# Mutational analysis of a minibinder against a Lachnospiraceae protein

The target was a putative transcriptional regulator from Lachnospiraceae.

Target sequence: MTLYKELSRKIKFGILRGDYPPGSRLPSLRVLAEQEKCNQATVKRAMQILGQEHLVSPKHTTGIFVTDDLLLIQRLRYKEQADLTRKLYERLMPLGYSRGEILIMIQECGYGRPV

Starting minibinder sequence: SSEERRQVREMIALIIDFARSGGSDKEAVRKIEEALREAAKKGSPELKEIYRLLLEIFQFSAATRSASQ

Here is the predicted structure of the unmutated complex.
């Protein structure tokens, strides 16, 4: 369980939810480190992960920016929802719930069908 | 552990009951989110992770709905 993986996931979900709008500038490494109570090396590693997913990119010395690729954001949003559902599935099946029961719960609790 | 599984079953039963009631009641959604938020603060690491996943799924959906307004 590494801090940079947790941080990258936190920021990724912020991007996918719209907390960090497309094309916007993220807080600096120093500001993020202060906000998350971690060192800048951890933040830098988290940004590298997001960069490999094309969610952020550095712009010279101006800062790190959220992608403006709306189709990428939408595609990753659907992928992450499916991944969360799969992870939940794996943890709930040992409790005796069927796949159908879990899918009904998830579908009825506000998860619209992807188009 | 079987006790942790029972606790999760109770939360799942609440969510299933909400889903069977139509699943569109905003007050019921808020109640479930708050129950998940409180549950994610307590328990073993494995139980916290289940509740965190459930909460992330609900928050992800809620944020998408807000963005469409």
């Amino acid at each position: 369980m590494t801090l940079y993986k947790e941080l990258s996931r936190k920021i990724k979900f912020g991007i996918l939810r719209g907390d960090y709008p497309p094309g916007s500038r993220l807080p600096s490494l120093r500001v993020l480190a202060e906000q998350e109570k971690c060192n800048q090396a951890t933040v830098k590693r988290a940004m590298q992960i997001l960069g490999q997913e094309h969610l952020v990119s550095p712009k010279h010395t101006t800062g790190i920016f959220v992608t403006d690729d709306l189709l990428l954001i939408q595609r990753l949003r659907y992928k992450e929802q499916a991944d969360l559902t799969r992870k939940l599935y794996e943890r709930l099946m040992p409790l005796g719930y069927s796949r159908g029961e879990i899918l009904i719960m998830i579908q009825e609790c506000g998860y619209g069908r992807p188009v | 552990s079987s006790e942790e599984r029972r606790q999760v079953r109770e939360m799942i039963a609440l969510i299933i009951d909400f889903a069977r009631s139509g699943g569109s009641d905003k007050e019921a959604v808020r109640k479930i989110e708050e129950a998940l938020r409180e549950a994610a603060k307590k328990g073993s690491p494995e139980l916290k992770e289940i509740y965190r996943l459930l909460l992330e799924i609900f928050q992800f959906s809620a944020a998408t709905r807000s963005a469409s307004q």

All structures and binding outcomes are computational predictions, and none was measured experimentally.

## Trial 1. F60Y

F60Y was predicted to bind worse than the starting design. In binder helix 3, Phe60 had rested against target Leu16, Arg17, Arg77 and Gln81, whereas the variant could not be placed reliably. The added hydroxyl may have been costly to bury among the aliphatic parts of these side chains.

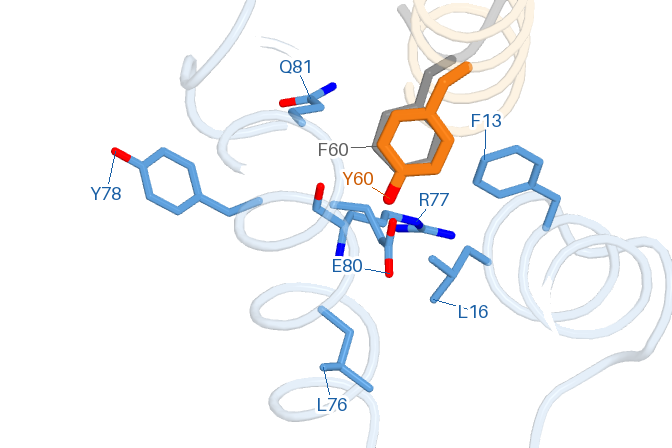
F60Y is shown with the old side chain in gray, the new one in orange, and target residues including Leu16, Arg77 and Gln81 in blue. These views use one predicted model apiece and draw its polar contacts as dashes; the text goes by what most predictions agree on, which may be fewer bonds.

## Trial 2. I15Y

I15Y left predicted binding essentially unchanged and was not retained. Both side chains contacted target Cys109 from helix 1, suggesting that the ring was tolerated but added little. Binder Ser61 gained a hydrogen bond to the Cys109 backbone, while Phe60 lost contact with target Arg77.

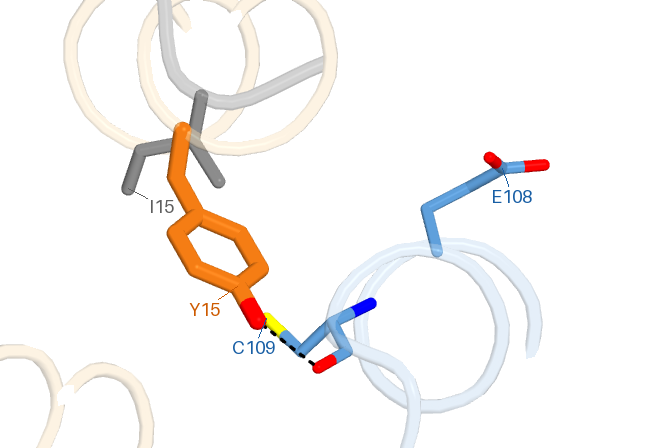
I15Y is shown near target Glu108 and Cys109, with the parent overlaid on the new pose.

## Trial 3. L54P

With L54P, predicted binding was greatly reduced. Binder Leu54 had contacted target Leu88, and no dependable binding mode emerged after the mutation. Proline lacks a backbone amide hydrogen and probably disrupted helix 3, which supplied much of the interface.

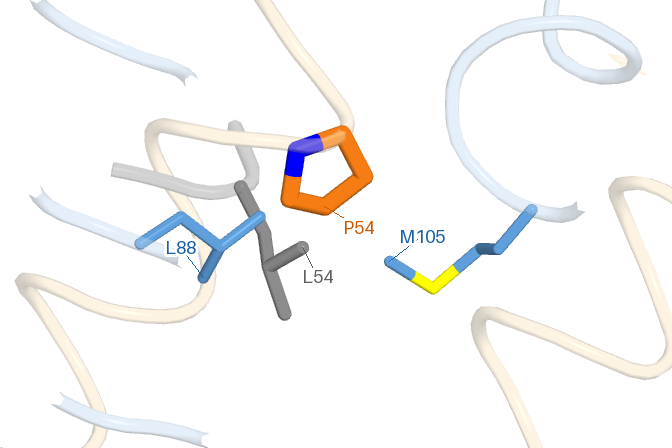
The L54P variant is overlaid on the parent pose beside target Leu88 and Met105.

## Trial 4. A19I

A19I was predicted to bind about as well as the parent sequence, which was kept. In helix 1, Ala19 had only grazed target Glu108, whereas isoleucine reached target Cys109. Binder Arg5 also gained a hydrogen bond to the target Leu95 backbone, and Val8 met target Tyr97, but these additions brought no clear advantage.

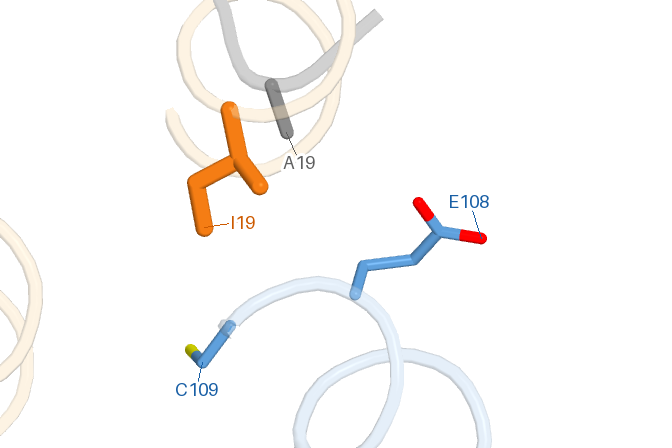
A19I is shown beside target Glu108 and Cys109, with the parent overlaid on the new pose.

## Trial 5. E49Q+F60Q

The E49Q+F60Q variant was predicted to bind far worse, and its placement was uncertain. Binder Glu49 had lain against target Arg91, and Phe60 had occupied the site around target Leu16. A polar amide at position 60 plausibly sacrificed hydrophobic packing, although neither mutation was tested alone.

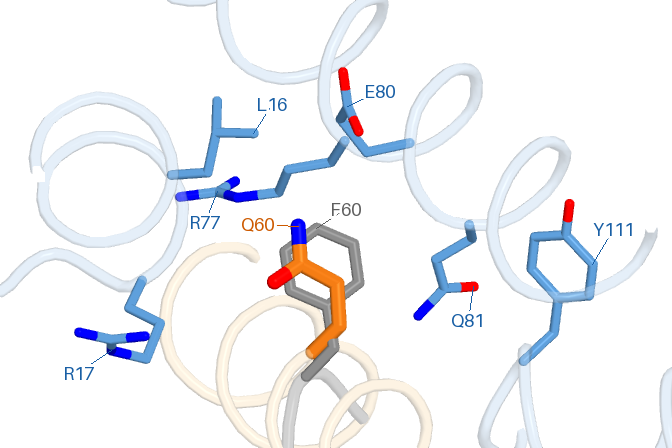
F60Q is shown among target residues including Leu16, Arg17, Arg77 and Gln81.

## Trial 6. E46Y+E49Y

Predicted binding was sharply reduced by E46Y+E49Y, and no reliable complex was obtained. Both helix 3 glutamates had adjoined target Arg91, Glu46 only marginally. Losing negative charge near this arginine, or crowding it with aromatic rings, may have been responsible.

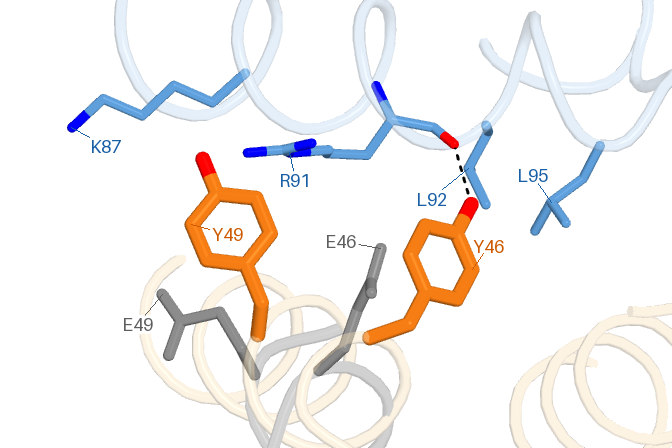
E46Y+E49Y is shown with target Lys87, Arg91, Leu92 and Leu95.

## Trial 7. S61T

S61T made no appreciable difference to predicted binding and was not carried forward. In helix 3, Ser61 had formed a hydrogen bond to the target Gly110 backbone and contacted Tyr111. Threonine merely brushed target Cys109, while binder Val8 gained contact with target Tyr97. The serine hydrogen bond therefore appeared dispensable.

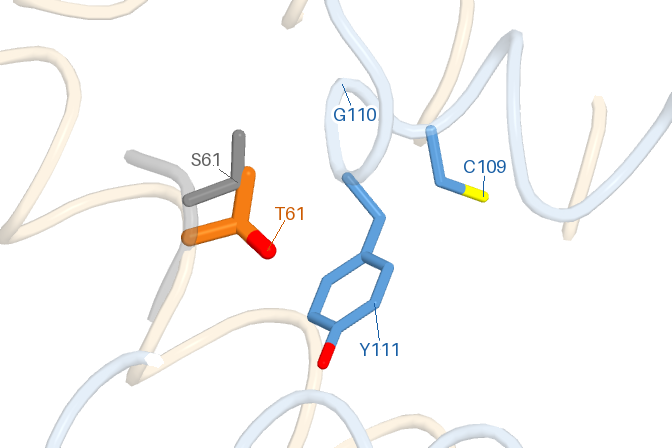
S61T is shown next to target Cys109, Gly110 and Tyr111.

## Trial 8. I50Y

I50Y was predicted to bind much worse than the parent sequence. Ile50 in helix 3 had nestled against target Arg91 and Leu92, but the variant had no well-defined pose. This site probably could not accommodate a long aromatic side chain with a polar tip.

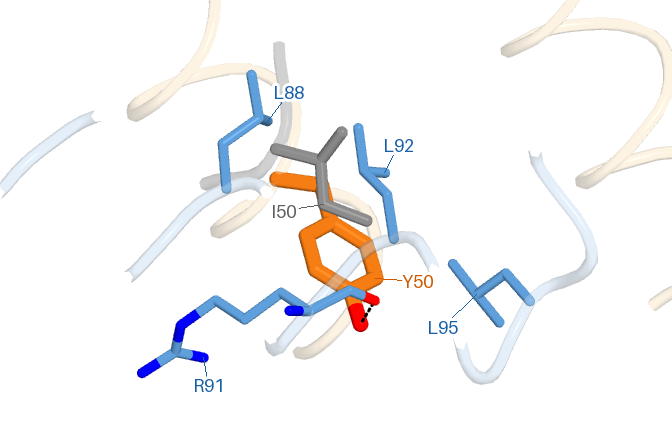
I50Y is shown with target Leu88, Arg91, Leu92 and Leu95.

## Trial 9. I50V+L53K

For I50V+L53K, predicted binding was greatly reduced and the bound arrangement was unresolved. Binder Ile50 had contacted target Arg91 and Leu92, and Leu53 had covered target Lys87 and Leu88. Valine offered less nonpolar surface, while lysine risked repulsion from the target's basic residues. Either mutation could have contributed.

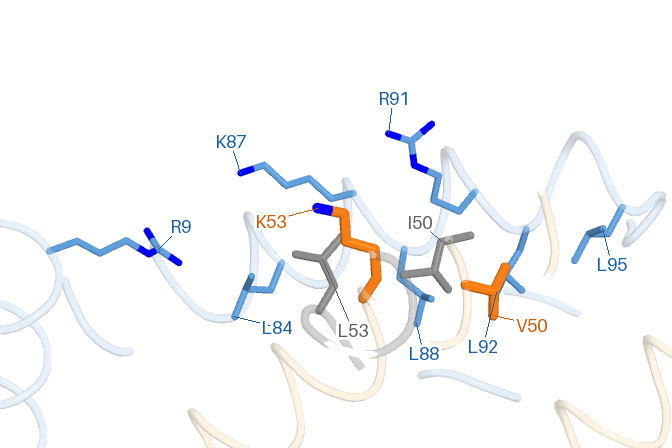
I50V+L53K is shown with target residues including Lys87, Leu88, Arg91 and Leu92.

## Trial 10. I16A

I16A improved predicted binding, and this variant became the parent sequence. In helix 1, Ile16 had made only glancing contact with target Met105, whereas alanine sat against target Glu108.

Binder Glu4 gained contact with target Leu95, and Arg5 formed a hydrogen bond to that residue's backbone and met target Gly96. The backbone of binder Arg9 lost its hydrogen bond to target Tyr97. The smaller side chain may have let helix 1 settle more favorably.

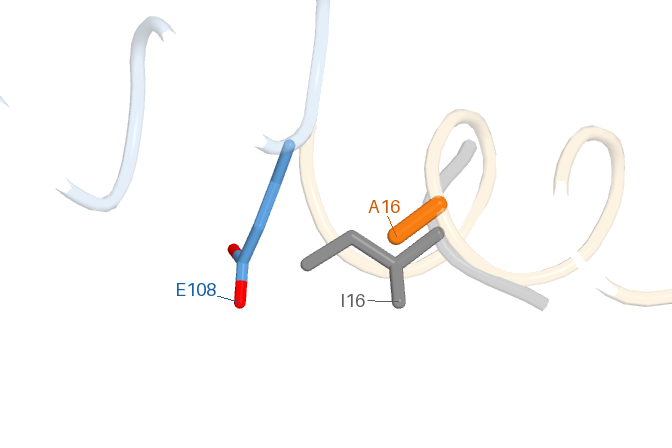
I16A is shown beside target Glu108, with the parent overlaid on the new pose.

## Trial 11. R5L+I15Y

R5L+I15Y was predicted to bind far worse than the new parent sequence. Binder Leu5 remained against target Leu95 and Tyr97, but lacked arginine's hydrogen bond to the Leu95 backbone and its contact with Gly96. Binder Glu4 also left Leu95, while Tyr15 stayed on target Cys109.

Gains at binder Val8, Arg9 and Ser61 did not compensate. The neutral result for I15Y alone pointed to R5L as the likelier cause, although that trial had used a different parent sequence.

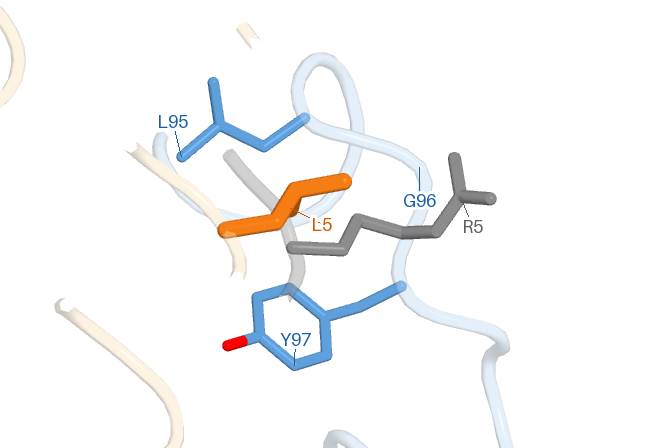
R5L is shown with target Leu95, Gly96 and Tyr97.

## Trial 12. L53F

Predicted binding was reduced with L53F. Phenylalanine kept leucine's contacts with target Lys87 and Leu88 and also touched Leu84 and Arg91, while binder Phe60 reached target Leu84. These contacts did not explain the decline, though the rigid ring may have fitted less comfortably.

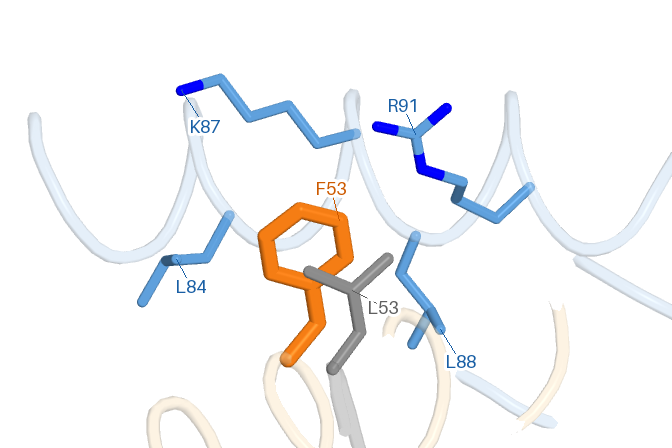
L53F is shown among target Leu84, Lys87, Leu88 and Arg91.

## Trial 13. T64I

T64I was predicted to bind better and joined I16A in the parent sequence. Near the end of helix 3, Thr64 had scarcely reached target Arg77. Isoleucine lay against target Gln74, Arg77 and Tyr78 and made a backbone hydrogen bond to Gln74, so its larger nonpolar surface probably extended the interface.

Elsewhere, binder Val8 met target Tyr97, Glu56 shifted from target Leu84 to Phe13, and Phe60 lost target Arg77. Binder Arg52 also approached target Arg9, a potentially repulsive pairing.

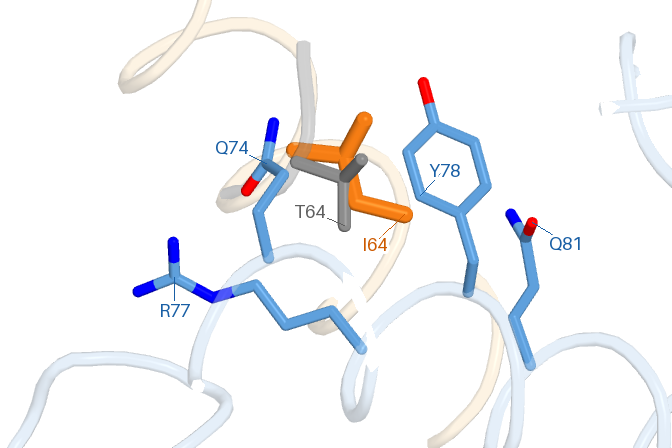
T64I is shown with target Gln74, Arg77, Tyr78 and Gln81, with the parent overlaid on the new pose.

## Trial 14. A19V

With A19V, predicted binding was effectively unchanged, and alanine was kept. Binder Ala19 already contacted target Cys109 in this parent sequence, and valine did the same, apparently gaining nothing from its extra bulk.

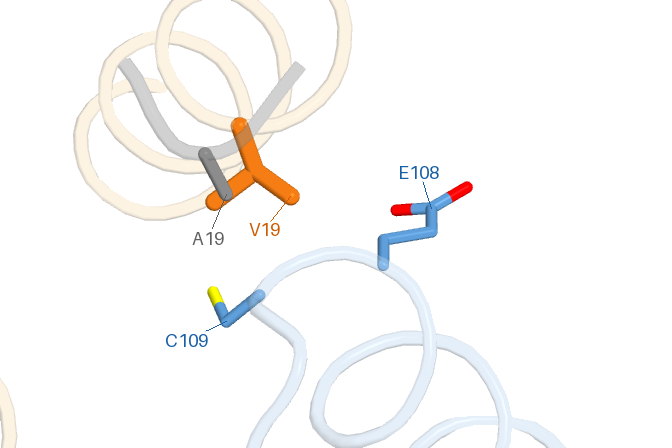
A19V is shown beside target Glu108 and Cys109.

## Trial 15. E56K+I57F

The E56K+I57F variant was predicted to bind worse. Binder Lys56 lost glutamate's salt bridge to target Arg9, kept Phe13 and added Leu84. Binder Phe57 retained target Leu84 and Leu88 but exchanged Thr85 and Tyr111 for Gln81, Ile106, Cys109 and Gly110.

Other gains included a salt bridge from binder Arg9 to target Glu101, but binder Val8, Arg9 and Ile50 separated from target Tyr97, Met105 and Leu95, respectively. The larger ring may have disturbed the surrounding packing, although its effect was not isolated.

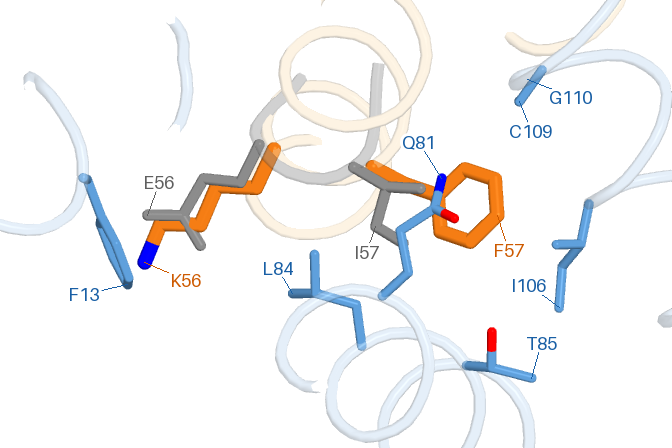
E56K+I57F is shown with target residues including Phe13, Leu84, Ile106 and Cys109.

## Trial 16. E56K+F60I

Predicted binding was improved by E56K+F60I, and both mutations were retained. Binder Lys56 again contacted target Phe13 and Leu84 without the salt bridge. Ile60 preserved phenylalanine's contacts with target Phe13, Leu16, Arg17, Glu80 and Gln81, and traded Leu84 for Arg77.

Binder Gln59 gained a hydrogen bond to target Arg17, Ile64 reached target Gln81, and Ile57 lost target Thr85. Binder Arg52 was no longer close to target Arg9. Better fit and less repulsion may both have helped, but neither mutation could be credited alone.

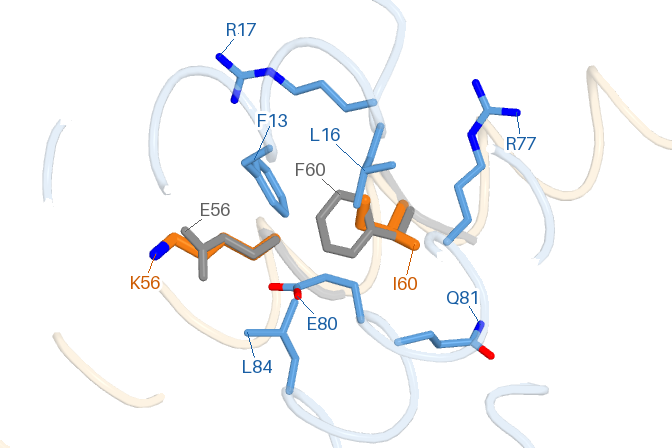
E56K+F60I is shown with target residues including Phe13, Leu16, Arg17, Arg77 and Leu84.

## Final design and target preferences

The best design, I16A+E56K+F60I+T64I, was predicted to bind far better than the starting design, and its interface was modelled with confidence.

Final sequence: SSEERRQVREMIALIADFARSGGSDKEAVRKIEEALREAAKKGSPELKEIYRLLLKIFQISAAIRSASQ

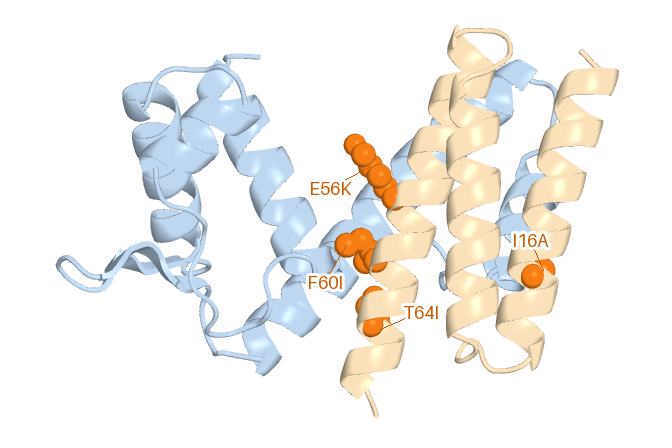
The final complex is shown with the target in pale blue, the binder in pale orange and the mutated side chains as orange spheres.

The predictions favored an aliphatic face on binder helix 3. Ile50, Leu53, Leu54 and Ile57 covered the target surface around Leu84, Leu88 and Leu92. Ile60, introduced together with Lys56, lay against target Phe13 and Leu16, and Ile64 extended the face to target Tyr78. On helix 1, they favored a small residue at position 16 and, less certainly, arginine at position 5 to bond with the target backbone. Extra bulk at binder positions 15, 19 and 61 offered no benefit.

The predictions argued against proline within helix 3, aromatic rings at binder positions 50, 53 and probably 57, and polar groups at position 60. Lysine at position 53 and loss of the glutamates near target Arg91 also appeared unfavorable, although that evidence came only from paired mutations.